# Editing a minibinder against a TonB C-terminal domain-containing protein

The target is a TonB C-terminal domain-containing protein from Betaproteobacteria.

Target sequence: MLRAIGRQLDEEAAQRDATSTAEPPPNSLPLSLSTARRVRLWGRTDPNAELVAYAEAWARKIQLNTAVDTVRDIAARPHTPPMVTVSVRSDGSVESVTFVVSSGVPEVDEAIRRIVENQRPYPAFPPALARDVDVMEIRRTWYFDAAVRLH

Starting binder: PLPGEHLSDAEIDRLHAAYVRHRHRLHQLRKAGEGDNPEGRALQRAIAAIERILTAYGVPYDSEDPNQ

This is the structural model for those sequences.
């Protein structure tokens, strides 16, 4: 069910960008009351430029603000580059952190959770995006060497 | 793929995970000077096969080499 709803939300967001008209006054009942409108972003490419722009800024915040010592300590531990889905709500809060691929090292996975938690709050979605999307699932692979890089 | 055919979320998760694991293993072999041994060649083929599947189904992935 959520998968089909998520696909529908992706299509609706792209169509609304194309119209560029002002949104009508909000309905008395949001359409998302029974099901969050979710979109998924795997990596750095997607046809919806608003999704890509938010996710790039989100990832850039993490890349710029993670302490150098933290990056060095993680990089010094041999591990598999983890693939992580961070689900962000329209208000910028974090809904969940899910490891699609664990690093194989519990201390690395926990450090990543702390990196995400310590940089809260994240920016709220821009109003145009927030009208169509309640949760953005941002999936990136995390690489640690001289810097943290999200791909 | 046939019109309207798509991958399930679980299938996509498995392909993304395999892609990351194979690229990481191939990177390790290349650092050891063994990237062209039989395992390295098999990994290169597996990586290319995953890319073809993801592309055919319109599923995004990042092909940029993160280890440059």
């Amino acid at each position: 069910m959520l998968r089909a709803i998520g696909r529908q939300l992706d299509e609706e967001a792209a169509q609304r960008d194309a119209t560029s008209t002002a949104e009508p006054p909000p309905n008395s009942l949001p359409l998302s009351l029974s099901t969050a409108r979710r979109v998924r972003l795997w990596g750095r490419t997607d046809p919806n430029a608003e999704l890509v722009a938010y996710a790039e800024a989100w990832a850039r915040k993490i890349q710029l603000n993670t302490a150098v010592d933290t990056v060095r300590d993680i990089a010094a531990r041999p591990h598999t580059p983890p693939m992580v889905t961070v689900s962000v709500r329209s208000d910028g809060s974090v809904e969940s952190v899910t490891f699609v691929v664990s690093s194989g090292v519990p201390e690395v996975d926990e450090a990543i959770r702390r990196i995400v938690e310590n940089q809260r709050p994240y920016p709220a979605f821009p109003p145009a995006l927030a009208r169509d999307v309640d949760v953005m699932e941002i999936r990136r692979t995390w690489y640690f060497d001289a810097a943290v890089r999200l791909h | 793929p046939l019109p309207g055919e798509h991958l399930s979320d679980a299938e996509i998760d498995r392909l993304h995970a395999a892609y990351v694991r194979h690229r990481h293993r191939l990177h390790q072999l290349r650092k050891a000077g063994e990237g062209d041994n039989p395992e390295g060649r098999a990994l290169q083929r597996a990586i290319a096969a995953i890319e073809r599947i993801l592309t055919a189904y319109g599923v995004p992935y990042d092909s940029e080499d993160p280890n440059q």

All structures and binding outcomes here are computer predictions, not measurements.

## Step 1

Serine in place of binder Asp13 comes out far behind in the prediction, with no reliable placement on the target. The aspartate, in the first helix, lies against target Val100 and forms a salt bridge with Arg139. This template may depend on that charge pairing.

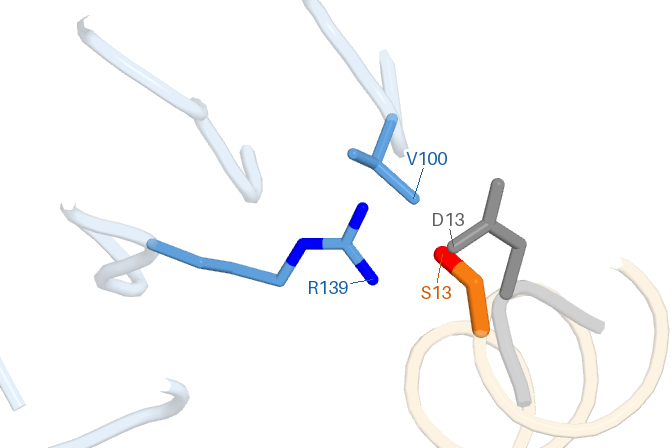
Serine replacing Asp13 near target Val100 and Arg139, with the old side chain gray, the new one orange and target residues blue. These views use one predicted model apiece and draw its polar contacts as dashes; only those that persist from model to model count as bonds in the text.

## Step 2

Tyrosine in place of binder Asp9, alanine for Pro60 and lysine for Pro66 are expected to hurt badly, leaving the binding mode uncertain. Asp9 pairs with target Arg40, Pro60 rests on Trp42, and Pro66 meets Tyr143, His151 and, through a backbone hydrogen bond, Arg149. Any of these losses could matter.

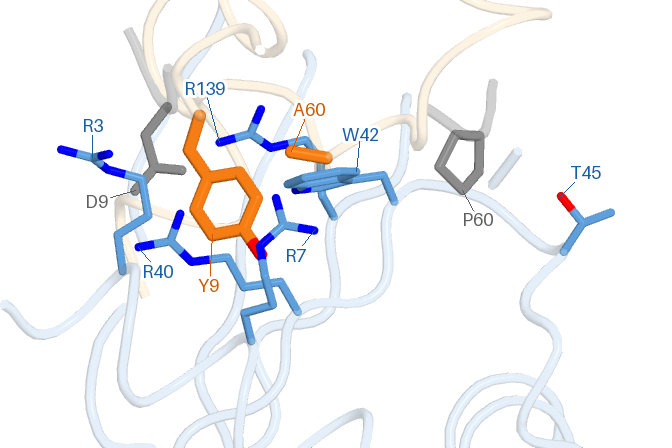
The Asp9 to tyrosine and Pro60 to alanine swaps near target Arg40 and Trp42.

## Step 3

With glutamine in place of binder His16 and serine for Asn37, the prediction falls behind. Glutamine keeps histidine's contacts with target Trp42, Met83 and Arg139, and position 37 stays off the interface. But the binder moves: its Asp13 takes over target Arg40 from Asp9, Tyr19 and Leu54 replace Ile12 against Trp42, and His24 loses its hydrogen bond to His79. Neither swap can be singled out.

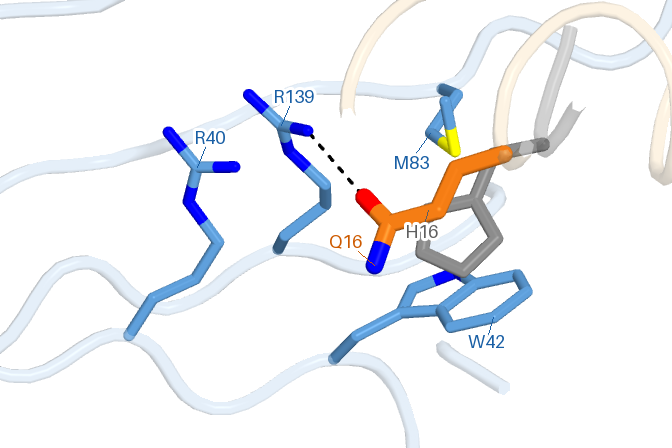
Glutamine replacing His16 among target Trp42, Met83 and Arg139.

## Step 4

Leucine in place of binder Val59 is expected to hurt greatly, and no dependable complex emerges. The loop valine leans on target Trp42, where a longer, differently branched side chain may fit poorly.

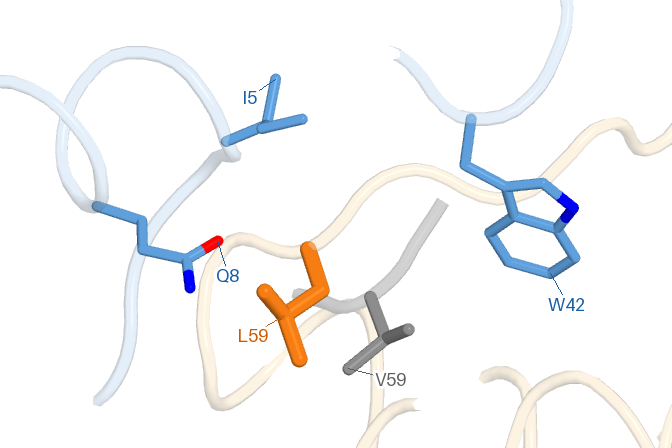
Leucine replacing Val59 beside target Trp42.

## Step 5

Valine in place of binder Ile12, isoleucine for Pro60 and tryptophan for Glu64 land far behind in the prediction, without a settled placement. Ile12 and Pro60 both touch target Trp42, while Glu64 forms a salt bridge with Arg44. Disturbed packing and the lost charge are both plausible causes.

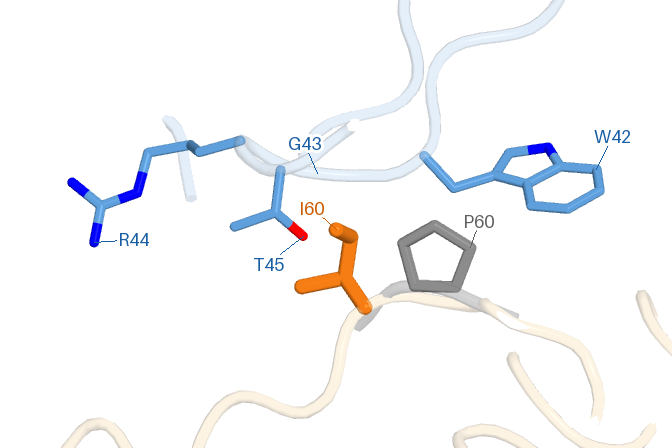
Isoleucine replacing Pro60 near target Trp42, Arg44 and Thr45.

## Step 6

Asparagines in place of binder Pro60 and Glu64, plus alanine for Pro66, are expected to hurt severely. Asn60 trades target Trp42 for a hydrogen bond to Asp46, while positions 64 and 66 disengage. The binder shifts, and its first helix loses contacts with target Thr141, Val101 and His79, suggesting that the loop helps position the helix.

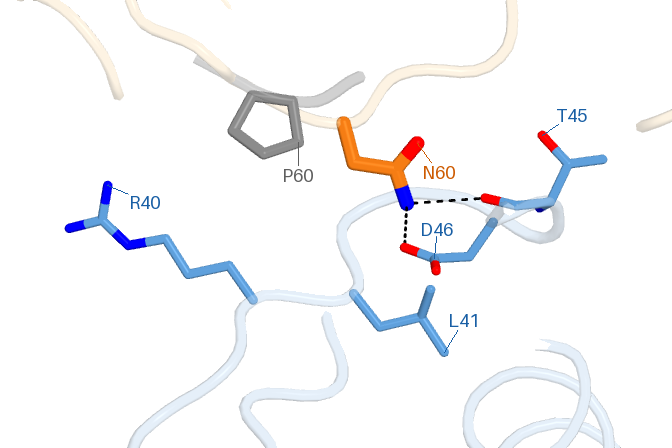
Asparagine replacing Pro60 near target Thr45 and Asp46.

## Step 7

Serine in place of binder Asp13 and tryptophan in place of His24 come out ahead in the prediction, becoming the template. Ser13 hydrogen-bonds to target Arg139, giving up the salt bridge and Val100. Trp24 loses the hydrogen bond to the target's His79 backbone but lies against Thr80 and Pro81. Target Trp42 gains binder Asp9 as Val59 and Pro60 recede.

Serine alone fared badly in step 1, so tryptophan makes the difference, probably because its broad ring suits the proline-containing target loop.

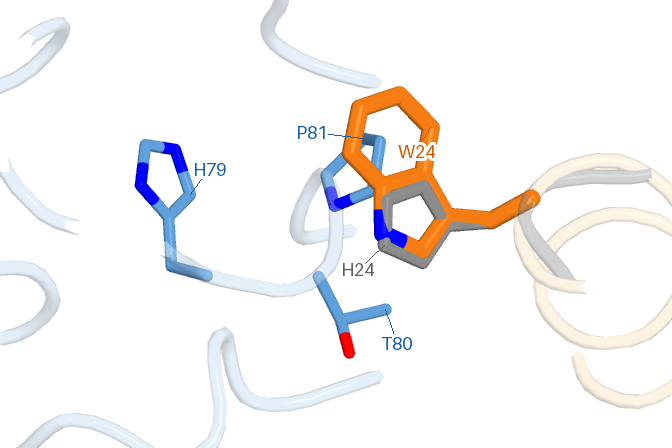
Tryptophan replacing His24 beside target His79, Thr80 and Pro81.

## Step 8

The prediction drops far behind with isoleucine in place of binder Val20 and alanine for Pro60, and the placement becomes unreliable. Val20 sits against target Thr141, while Pro60 now only grazes Trp42 and Thr45. Crowding at the helix or a looser loop could be responsible.

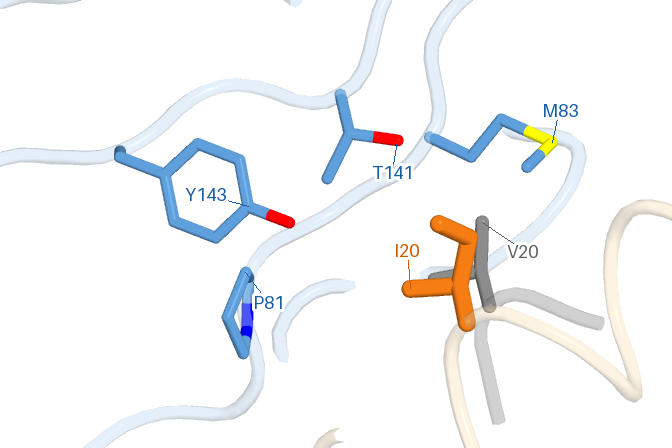
Isoleucine replacing Val20 among target Pro81, Met83, Thr141 and Tyr143.

## Step 9

Isoleucine in place of binder Ala18, glycine for Arg21 and serine for Glu64 are expected to do great harm, yielding no trustworthy complex. Ala18 has no lasting contact, but Arg21 rests on target Val101 and Glu64 now on His151. Shortening them removes packing surface, and glycine may also weaken the helix.

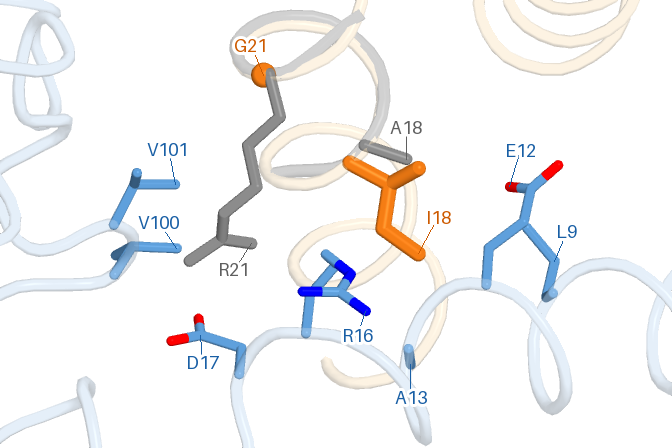
The Arg21 to glycine and Ala18 to isoleucine swaps, with target Val100 and Val101.

## Step 10

Aspartate in place of binder Ser13, glutamine for His16 and tyrosine for Asn67 finish about level in the prediction, so the template stays. In a shifted complex, Asp13 regains target Val100 and the Arg139 salt bridge. Gln16 hydrogen-bonds to Arg139 and the Trp42 backbone, and Tyr67 reaches Tyr143. These added contacts do not explain the unchanged outcome.

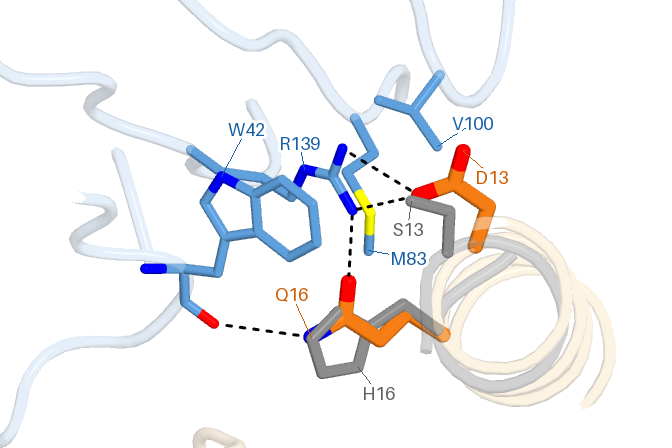
The His16 to glutamine and Ser13 to aspartate swaps near target Trp42, Val100 and Arg139.

## Step 11

Tryptophan in place of binder Ser13 and phenylalanine for Leu15 trail far behind in the prediction, with the docking unresolved. Ser13 hydrogen-bonds to target Arg139, whereas Leu15 makes no consistent contact. A bulky ring may not suit the small polar position, though phenylalanine could contribute.

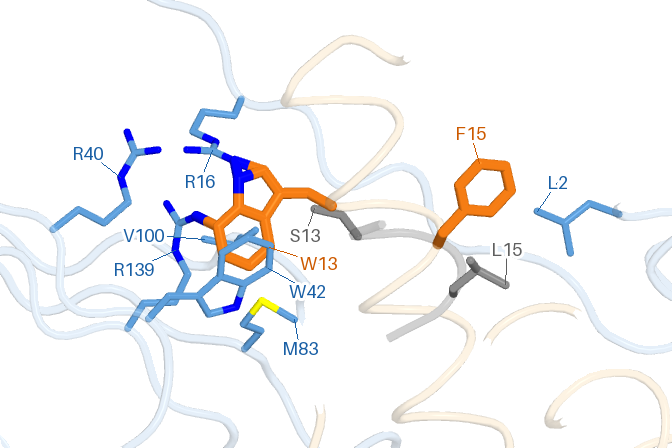
The Ser13 to tryptophan and Leu15 to phenylalanine swaps, with target Arg40, Trp42 and Arg139.

## Step 12

Aspartate in place of binder Gly58 is expected to hurt heavily, leaving no credible placement. This loop glycine has no regular target partner, so contacts offer no explanation. The loop may need backbone angles that glycine adopts easily.

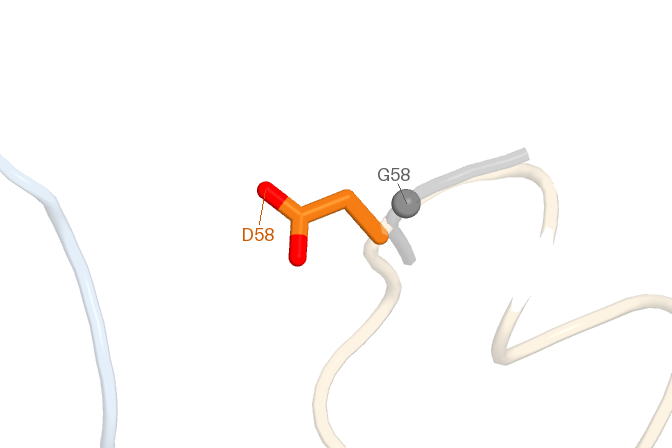
Aspartate replacing Gly58, with no target residue close enough to draw.

## Step 13

Histidine in place of binder Arg14 comes out far behind in the prediction, again without a clear binding mode. The arginine makes no lasting target contact, so the cause is unclear, though histidine generally favors helices less.

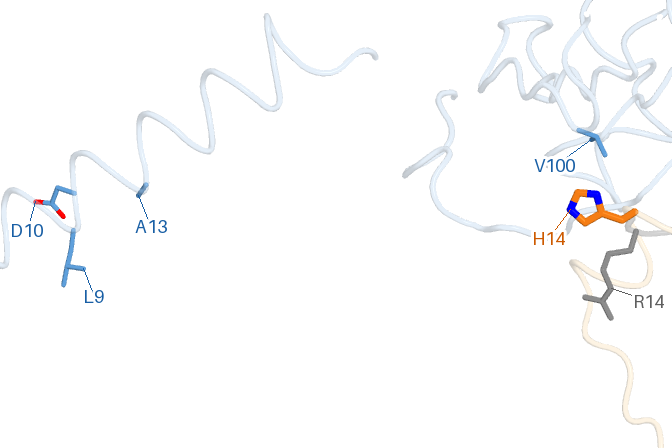
Histidine replacing Arg14, with target Leu9, Asp10, Ala13 and Val100.

## Step 14

Alanine in place of binder Pro66 is expected to hurt greatly. Proline lies against target Tyr143, but alanine only brushes Thr45 in a different binding arrangement. The rigid ring probably both shapes the tail and complements the aromatic surface.

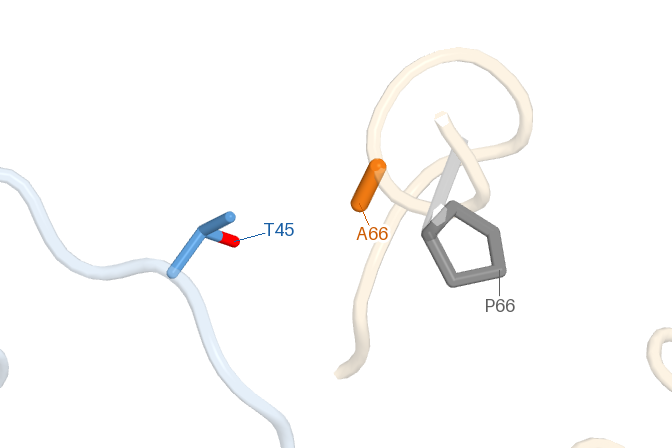
Alanine replacing Pro66 near target Thr45.

## Step 15

Alanine in place of binder Asp9, valine for Leu15 and isoleucine for Ala17 fall far behind in the prediction. The binder docks differently, with Ile17 pressed against target Met83, Val100 and Val101, a patch Ala17 only skims. Position 15 stays uninvolved, and Ala9 loses target Trp42 and the Arg40 salt bridge. The added hydrophobic contact apparently cannot offset the other changes.

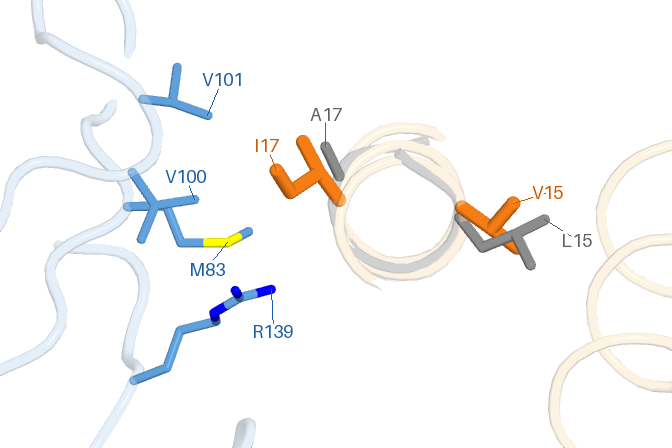
The Ala17 to isoleucine and Leu15 to valine swaps, with target Met83, Val100 and Val101.

## Step 16

Glutamine in place of binder His16 is expected to help, and joins the template. Histidine here simply rests against target Trp42 and Met83. Glutamine keeps Met83 and hydrogen-bonds to Arg139 and the Trp42 backbone, although the binder shifts and its Asp62 leaves target His151.

A flexible amide that both donates and accepts hydrogen bonds seems to suit this site. Steps 3 and 10 suggest that the benefit depends on the surrounding sequence.

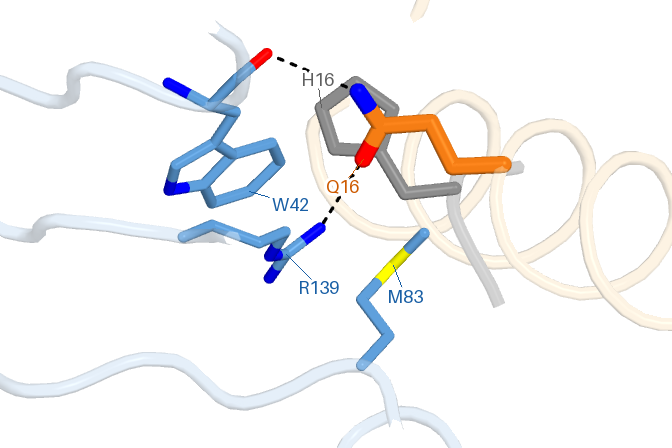
Glutamine replacing His16 between target Trp42, Met83 and Arg139.

## Step 17

Isoleucines in place of binder Glu11 and Ala17, with arginine for Gln16, come out far behind in the prediction and give no convincing complex. Glu11 and Ala17 are only lightly engaged. Arginine may break glutamine's hydrogen bonding and repel target Arg139, but its effect is not isolated.

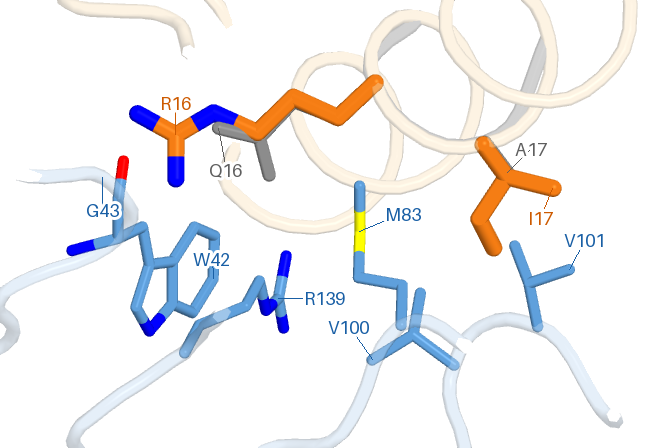
The Gln16 to arginine and Ala17 to isoleucine swaps near target Trp42, Met83 and Arg139.

## Step 18

Alanine in place of binder Leu2, glutamine for Glu51 and tyrosine for Asn67 move ahead in the prediction and are kept. Positions 2 and 51 remain off the interface. Asn67 already touches target Tyr143 in this template, and tyrosine offers it a broader, aromatic face. Binder Val20 gains target Pro81, and Asp62 returns to His151 as Pro66 leaves it. The credit belongs to the swaps as a group.

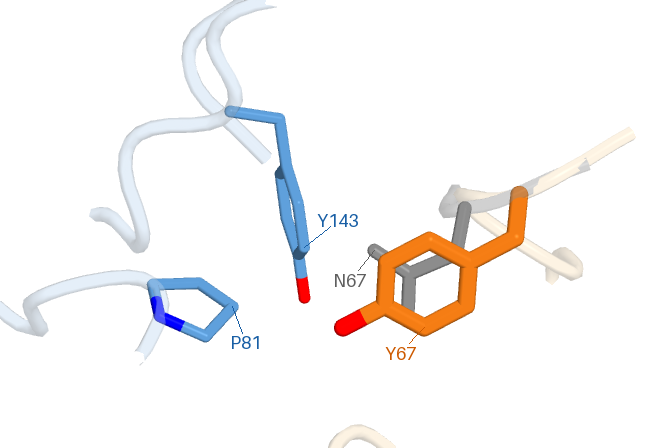
Tyrosine replacing Asn67 near target Pro81 and Tyr143.

## The resulting design

The step 18 design is the best overall, far ahead of the start in the prediction and with a confidently modelled interface. It carries Ala2, Ser13, Gln16, Trp24, Gln51 and Tyr67.

Final sequence: PAPGEHLSDAEISRLQAAYVRHRWRLHQLRKAGEGDNPEGRALQRAIAAIQRILTAYGVPYDSEDPYQ

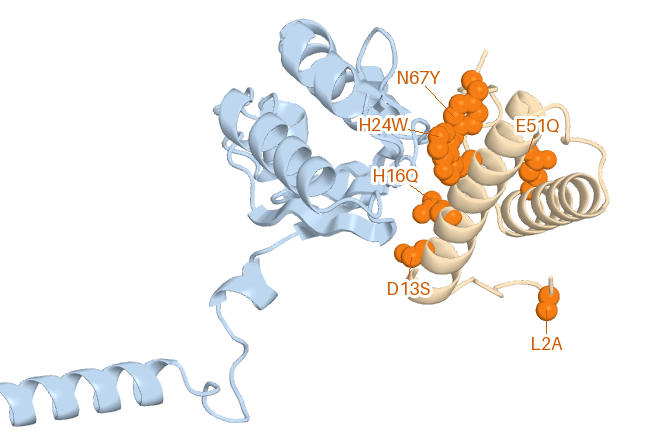
The final complex, with the target pale blue, the binder pale orange and side chains that differ from the start as orange spheres.

## What this target wants

The predictions favor a first helix that matches polar and nonpolar patches on the target's strands. Binder Asp9 supplies an acid for target Arg40, and Ile12 a hydrophobic contact for Trp42. Target Arg139 takes hydrogen bonds from a small polar residue at binder position 13 and from Gln16, whose amide also reaches the Trp42 backbone. Compact binder Val20 fits against target Pro81, Met83 and Thr141, while Arg21 lends its long side chain to Val101. A large aromatic at binder position 24 covers the target loop from His79 to Pro81.

In the binder's tail, they favor Asp62 hydrogen-bonding to target His151, and the rings of Pro66 and Tyr67 against Tyr143, with Pro66 also making a backbone hydrogen bond to Arg149.

They disfavor, on single-swap evidence, histidine at binder position 14, aspartate at 58, leucine at 59, alanine at 66, and serine at 13 without Trp24. Bulk at 13 or 17, arginine at 16, and replacing Asp9 or Pro60 also look risky, though these were tested only in combinations.